The target is a type II toxin-antitoxin system VapC family toxin from Tsukamurella soli.

Target sequence: MLIVDTGVLVAATDRSDPHHTSCARLLEAETEQLVTTAMVIAESAYLIDRELGPQAEATLYQSITDGQLRIDALTTQDWQRVHDLVIDYANLRLGGTDASLIALAERHRTQRIATLNLRHFAVVRPSHIDAFTLLPSAHS

Starting binder, a 76-residue minibinder: MSVYDEVIELLMKIDEEAKLSEDEQQELWAAAYGFMQKAKSEEKKELLEKLKRLLEAIKESGGEIDFKKKMEVVES

All structures and binding effects described here are computed predictions, not measurements.

## Design 1: D5N

Asp5, in the binder's first helix, forms a salt bridge with target Arg125. In a word, the predicted effect of D5N is neutral, and the starting binder remains the template for further edits. Asn5 only grazes Arg125, so the charge pair seems to contribute little.

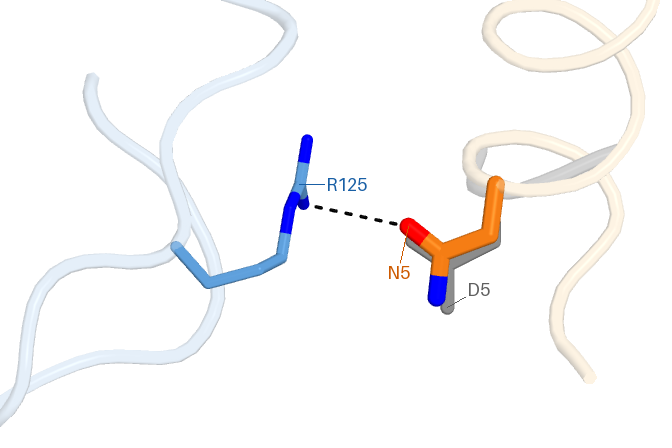
D5N beside target Arg125, with the old side chain in gray, the new one in orange and the target in blue. Each close-up shows one of several predicted models, with close polar atoms joined by dashes; some don't hold up in repeat predictions, and the text doesn't count them.

## Design 2: I8D+Q26E+Q37R

Binder Ile8 packs against target Ala122 and Val123. In the second helix, Gln26 brushes target Leu116, Asn117 and Leu118, while Gln37 rests on target Ser137. Together the edits likely make a looser binder than the template, and no reliable bound structure emerges. A carboxylate facing nonpolar Ala122 and Val123 is a plausible liability, but the edits cannot be judged separately.

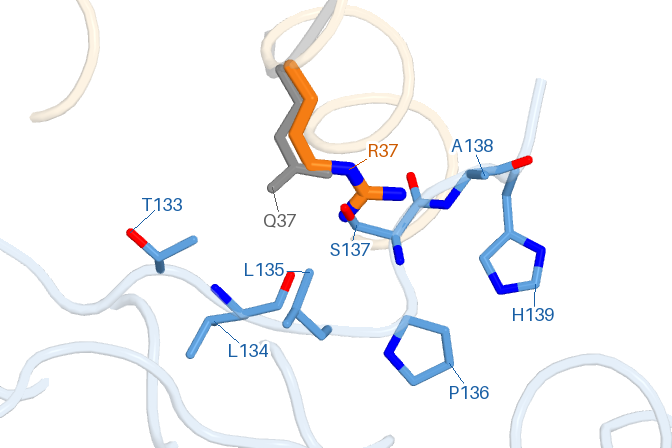
Q37R, laid onto the template's pose, near target residues Thr133 through His139.

## Design 3: G34D

Gly34, in the binder's second helix, has no persistent contact with the target. G34D gives predicted affinity on a par with the template and is not kept. Asp34 lies against target Ala138 and His139 and hydrogen-bonds to the histidine. The cost of stripping water from the carboxylate may cancel what these contacts offer.

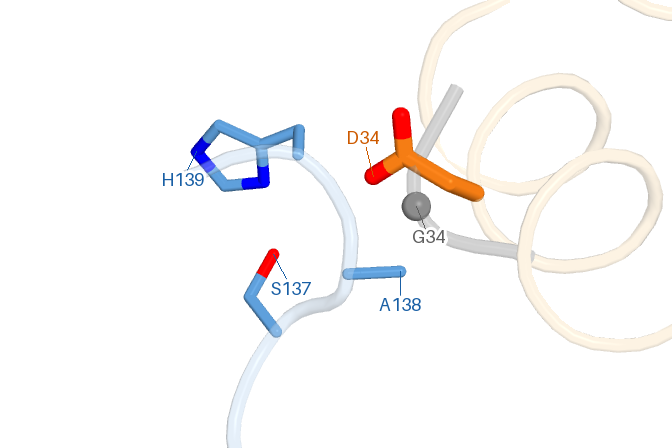
G34D with target Ser137, Ala138 and His139.

## Design 4: Y33H

Binder Tyr33 packs against target Leu118 and Leu134 and hydrogen-bonds to the Leu134 backbone. Carrying Y33H, the binder is probably weaker than the template, and its placement on the target becomes uncertain. Histidine is shorter and more polar than tyrosine, so it may neither cover the leucines nor reach the backbone as well.

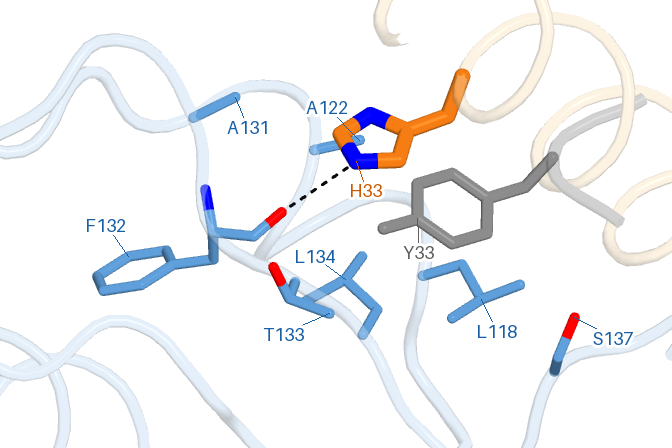
Y33H among target Leu118, Phe132, Leu134 and their neighbours.

## Design 5: I8L

This edit replaces binder Ile8, which sits on target Ala122 and Val123, with its isomer. If tested, I8L is expected to come out behind the template. The model cannot settle on a binding pose. Leucine is similarly hydrophobic but branches farther from the backbone, which suggests that shape matters at this spot.

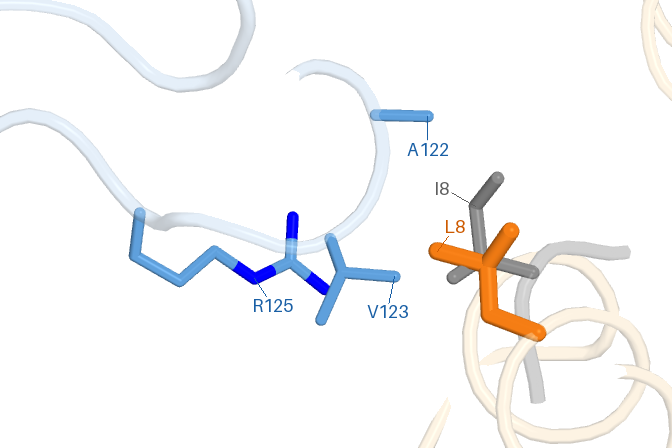
I8L with target Ala122, Val123 and Arg125.

## Design 6: Y4M+W29F

Binder Tyr4 hydrogen-bonds to the backbone of target Ala122 and leans on Ala131. Binder Trp29 spreads over target Leu118, Arg119, Ala122 and Val123. The predicted verdict on the pair is worse, with no dependable structure for the complex. Methionine lacks tyrosine's hydroxyl and phenylalanine covers less surface than tryptophan; either loss could be responsible.

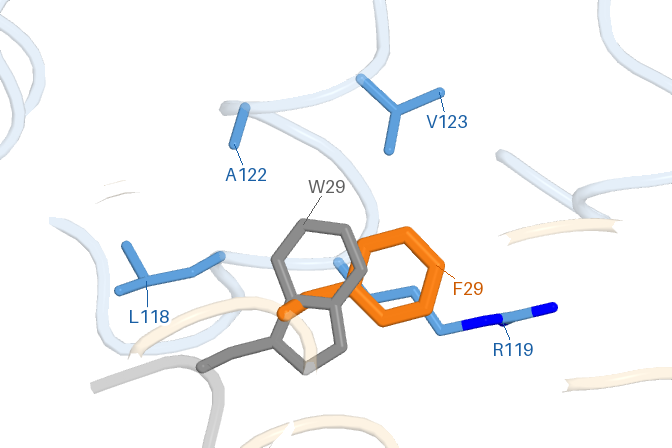
W29F with target Leu118, Arg119, Ala122 and Val123.

## Design 7: D15T+K70L

Asp15, in the binder's first helix, makes a salt bridge with target Arg119, whereas Lys70, in the fourth, has no lasting target contact. These edits likely leave binding neither tighter nor looser, and the template stands. Threonine cannot supply the charge pair, so the bridge may be dispensable, but the variant's pose is too uncertain to establish that.

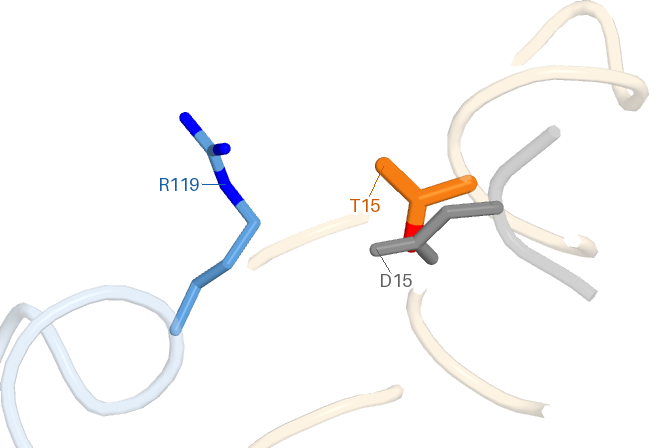
D15T beside target Arg119.

## Design 8: Y4E+K38R+E75K

Binder Tyr4 engages the target's Ala122 backbone and Ala131. Binder Lys38 skims target Ala138 and His139, and Glu75 has no regular partner on the target. The variant shows a predicted loss of affinity and yields no trustworthy pose. Both designs that remove Tyr4 have now fallen behind, hinting that its ring and hydroxyl matter, though neither changes it alone.

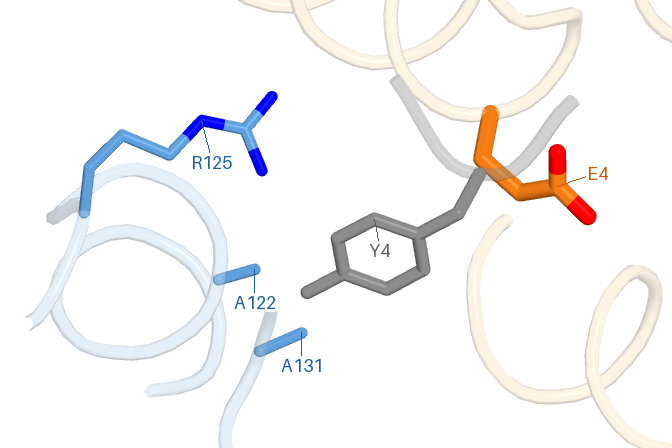
Y4E with target Ala122, Arg125 and Ala131.

## Design 9: D5Y

The salt bridge from binder Asp5 to target Arg125 is traded for an aromatic side chain. With D5Y, the binder is predicted to be far stronger, and this design becomes the template.

Tyr5 packs against target Arg125 and Asp130 and hydrogen-bonds to the Asp130 backbone. Elsewhere, binder Gln25 gains a hydrogen bond to target Arg119. A tyrosine ring can lie along an arginine while its hydroxyl reaches a backbone group beyond. That combination probably suits this target loop better than the short aspartate or asparagine does.

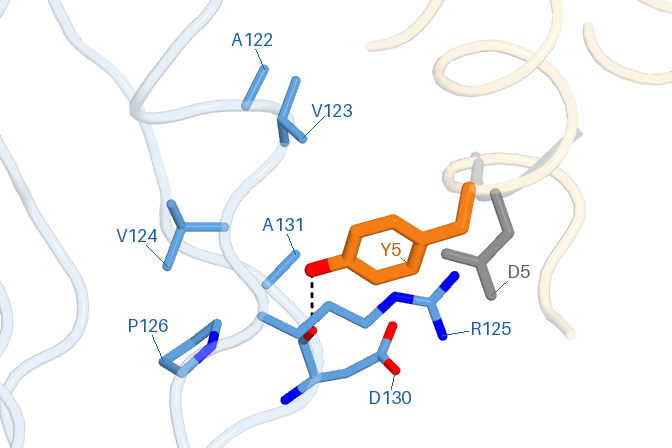
D5Y with target Arg125, Asp130, Ala131 and nearby residues.

## Design 10: Q26Y+E75K

In the current template, binder Gln26 hydrogen-bonds to the backbone of target Leu116, and Glu75 holds no steady contact. In a test, Q26Y+E75K is expected to finish ahead of the template, so both edits are carried forward.

Tyr26 packs against target His19 and Leu116, while Lys75 still finds no partner. Binder Tyr33 exchanges its packing on target Leu118 for Ser137 and Ala138, and binder Gln37 now rests on Ala138. The broader surface of Tyr26 is a plausible source of the gain, but E75K also alters the binder's charge and the two effects are not separated.

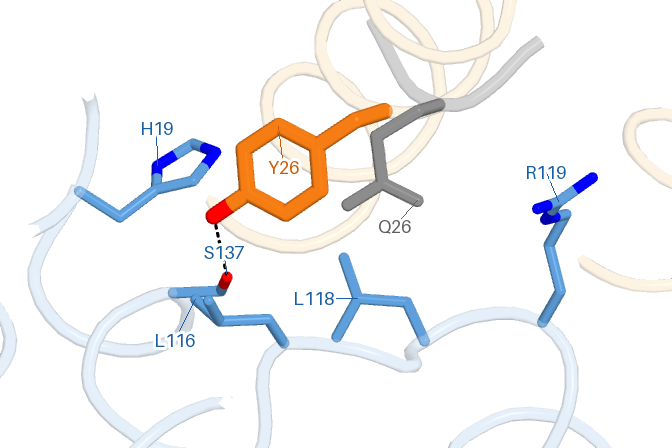
Q26Y with target His19, Leu116 and surrounding residues.

## Design 11: L10M+A30L

Binder Leu10 makes no consistent target contact, and Ala30, in the second helix, lightly touches target Leu118, Ser137 and Ser140. Summed up briefly, the prediction is far worse.

Met10 remains out of contact, while Leu30 presses on Leu118 and Ser137. Binder Tyr26 loses its packing on target Leu116, and binder Tyr33 loses a hydrogen bond to the target's Phe132 backbone. The added bulk may disturb these tyrosines, although an effect of L10M cannot be excluded.

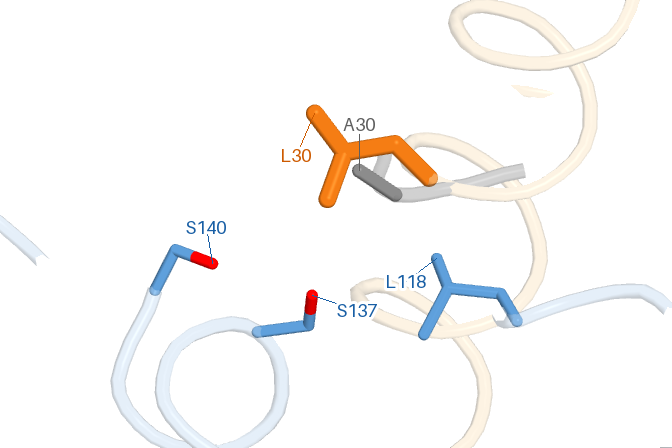
A30L with target Leu118, Ser137 and Ser140.

## Design 12: Q37M

Binder Gln37 lies against target Ala138. Q37M likely binds no more tightly or loosely than the template, which is retained. Met37 packs on the same alanine. The two side chains are similar in length, and this contact appears indifferent to whether the tip is polar.

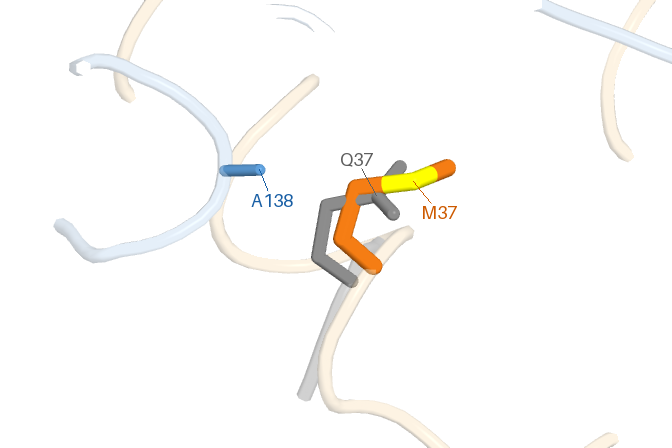
Q37M beside target Ala138.

## Design 13: Y5L+A30T

Binder Tyr5 packs on target Arg125 and Asp130 and bonds to the latter's backbone; binder Ala30 just reaches target Leu118, Ser137 and Ser140. This variant brings a large predicted loss of affinity.

Leu5 keeps the Arg125 packing but no longer engages Asp130, and Thr30 touches the target as faintly as alanine does. Binder Tyr33 regains target Leu118, but the bond from binder Gln25 to target Arg119 disappears. Giving up the Tyr5 ring and hydroxyl is a likely cause, given the result of D5Y, though threonine's poor helix propensity could contribute.

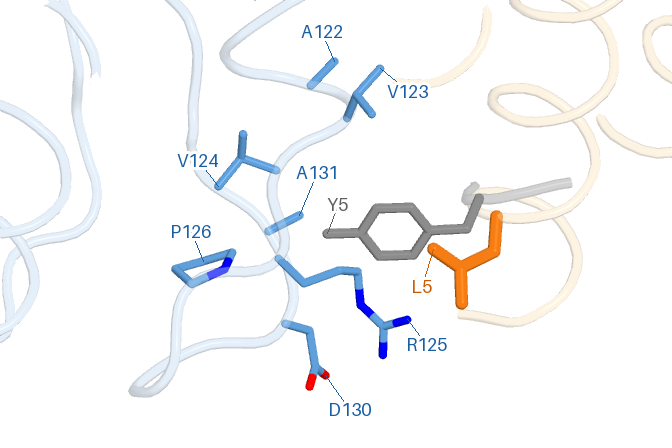
Y5L with target Arg125, Asp130, Ala131 and nearby residues.

## Design 14: A30L

Binder Ala30, at the fringe of target Leu118, Ser137 and Ser140, is now enlarged on its own. Carrying A30L, the binder is probably much weaker than the template.

Leu30 packs against target Leu118 and Ala138, but binder Tyr33 loses its packing on target Ser137 and Ala138, and binder Tyr5 its packing on Asp130. A30L is therefore enough for a large predicted drop without L10M. In this setting, the leucine seems to make its contacts at the expense of more useful ones.

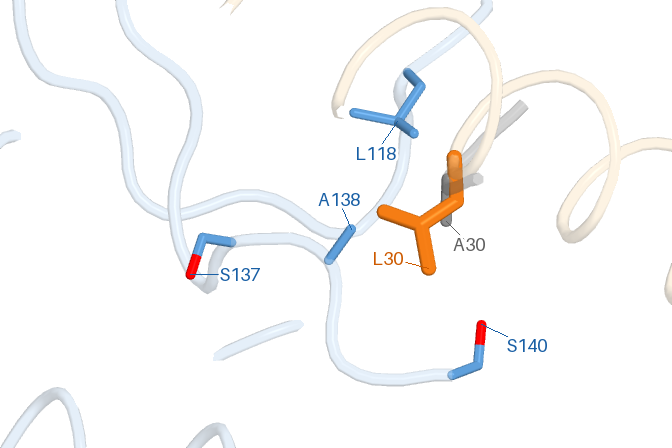
A30L with target Leu118, Ser137, Ala138 and Ser140.

## Design 15: I8L

Binder Ile8 still sits on target Ala122 and Val123, and the leucine edit is repeated on the current template. If tested, it is again expected to trail.

Leu8 packs on the same target residues, but its surroundings change. Binder Tyr4 loses its bond to the Ala122 backbone, Tyr5 its packing on target Asp130, and Gln25 its bond to target Arg119. Isoleucine's shape may seat the first helix so that these other contacts can form.

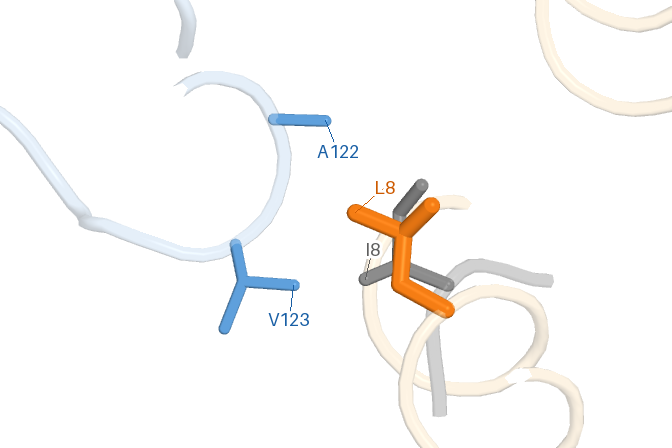
I8L with target Ala122 and Val123.

## Design 16: Y4F+Y33F+K38N

Each of these binder residues hydrogen-bonds to target backbone: Tyr4 at Ala122, Tyr33 at Phe132 and Leu134, and Lys38 at Ser140. The tyrosines also pack against the target. The short version of the prediction is much worse, and no convincing pose is found. Phenylalanine keeps the ring but drops the hydroxyl, and asparagine lacks lysine's reach. The backbone bonds thus appear important collectively, though their individual shares are unknown.

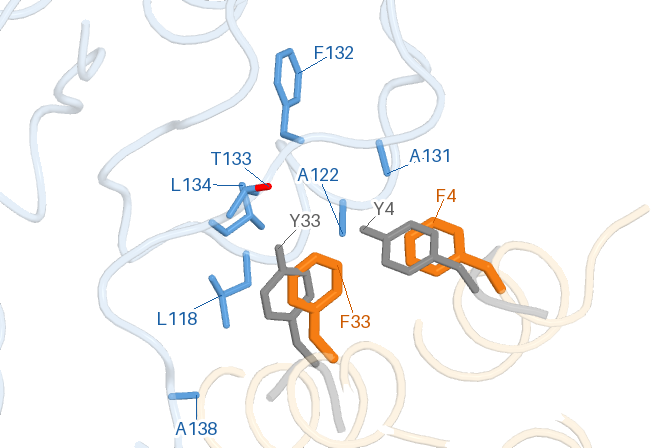
Y33F and Y4F with target Ala122, Phe132, Leu134 and their neighbours.

## Design 17: Y5I+I8V+Y33E

Binder Tyr5 engages target Arg125 and Asp130, and Ile8 covers Ala122 and Val123. Binder Tyr33 bonds to the target backbone at Phe132 and Leu134 and packs on Leu134, Ser137 and Ala138. These edits likely make a far looser binder, whose position on the target is unresolved. All three reduce packing surface, and Glu33 would put a charge near nonpolar groups, so no single edit can take the blame.

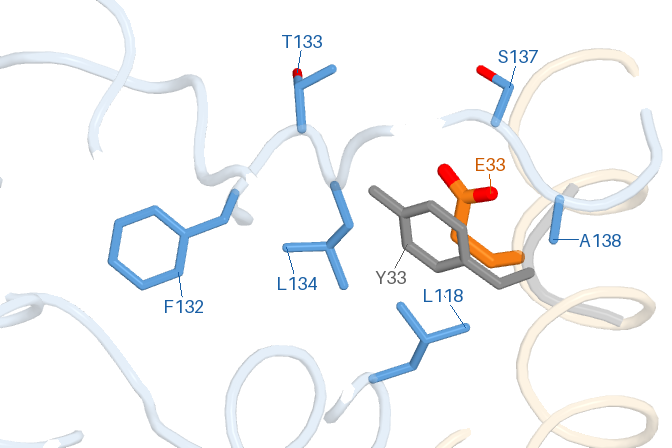
Y33E with target Phe132, Leu134, Ser137, Ala138 and nearby residues.

## Design 18: A30L+Q37M

Binder Ala30 grazes target Leu118, Ser137 and Ser140, while binder Gln37 rests on Ala138. The pair gives predicted parity with the template and is not adopted.

Leu30 packs on Ser137 and Met37 on Ala138. Binder Tyr33 picks up target Leu118 and binder Lys38 picks up His139, while binder Tyr26 leaves target Leu116. The large penalty of A30L alone is absent, so the cost of bulk at position 30 apparently depends on its neighbours. The contacts do not clearly explain the compensation.

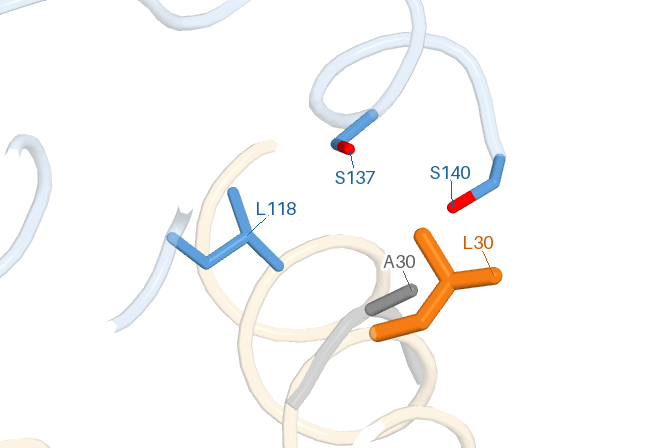
A30L with target Leu118, Ser137 and Ser140.

## Design 19: A32V+Q37M+E72K

Binder Gln37 packs on target Ala138; Ala32, in the second helix, and Glu72, in the fourth, have no sustained target contact. With these edits, the binder is probably stronger than the template, and all three are kept.

Met37 stays on Ala138, and neither Val32 nor Lys72 engages the target, so the contacts leave the gain unexplained. Since Q37M alone is predicted to be neutral, the other edits or the combination may act through the binder's internal packing or charge.

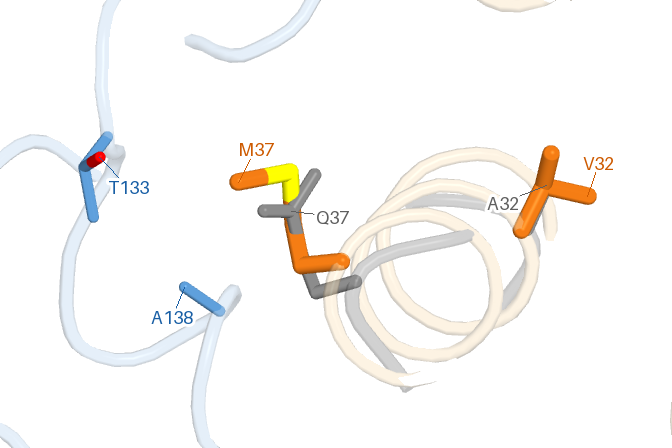
Q37M and A32V with target Thr133 and Ala138.

## The resulting binder

The best design overall is design 19, which carries D5Y+Q26Y+A32V+Q37M+E72K+E75K. It is predicted to bind far better than the starting binder, and its interface is modelled with confidence.

Final sequence: MSVYYEVIELLMKIDEEAKLSEDEQYELWAAVYGFMMKAKSEEKKELLEKLKRLLEAIKESGGEIDFKKKMKVVKS

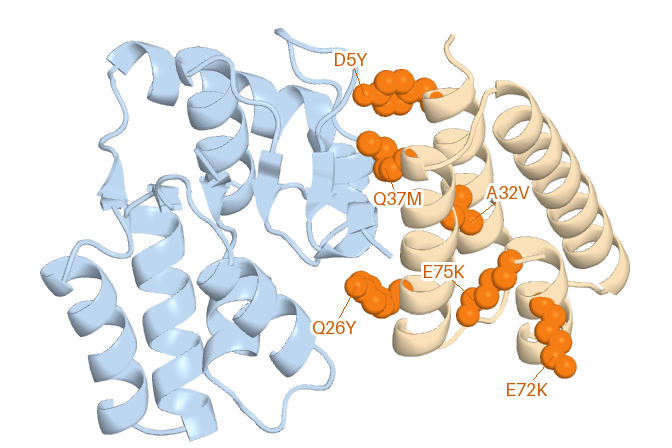
The whole final complex, with the target in pale blue, the binder in pale orange and side chains that differ from the start as orange spheres.

## What this target wants

The predictions favor a binder whose first two helices present tyrosines that both pack and hydrogen-bond to the target's backbone. Binder Tyr4 does this at target Ala122 and Ala131, Tyr5 along Arg125, Asp130 and Ala131, and Tyr33 at Phe132, Leu134, Ser137 and Ala138. Tyr5 has the clearest support from a single edit.

They also favor a closely fitted nonpolar centre, with binder Ile8, Met12 and Trp29 covering the target patch of Leu118, Arg119, Ala122 and Val123. Position 8 prefers isoleucine even to leucine, whereas Met12 is never varied and Trp29 only alongside another edit. At the margins, an aromatic residue at binder position 26 appears to suit target His19 and Leu116, position 37 accepts glutamine or methionine, and Lys38 reaches the target backbone at His139 and Ser140. Binder Asp15 and Gln25 meet target Arg119, though neither is shown to be essential.

The predictions argue against shrinking the interface aromatics, removing the hydroxyls of Tyr4 and Tyr33, or placing acids at positions 4, 8 and 33, with much of that evidence coming from combined edits. Position 30 is safest as alanine, since leucine is tolerated only alongside Met37 and brings no predicted gain even then.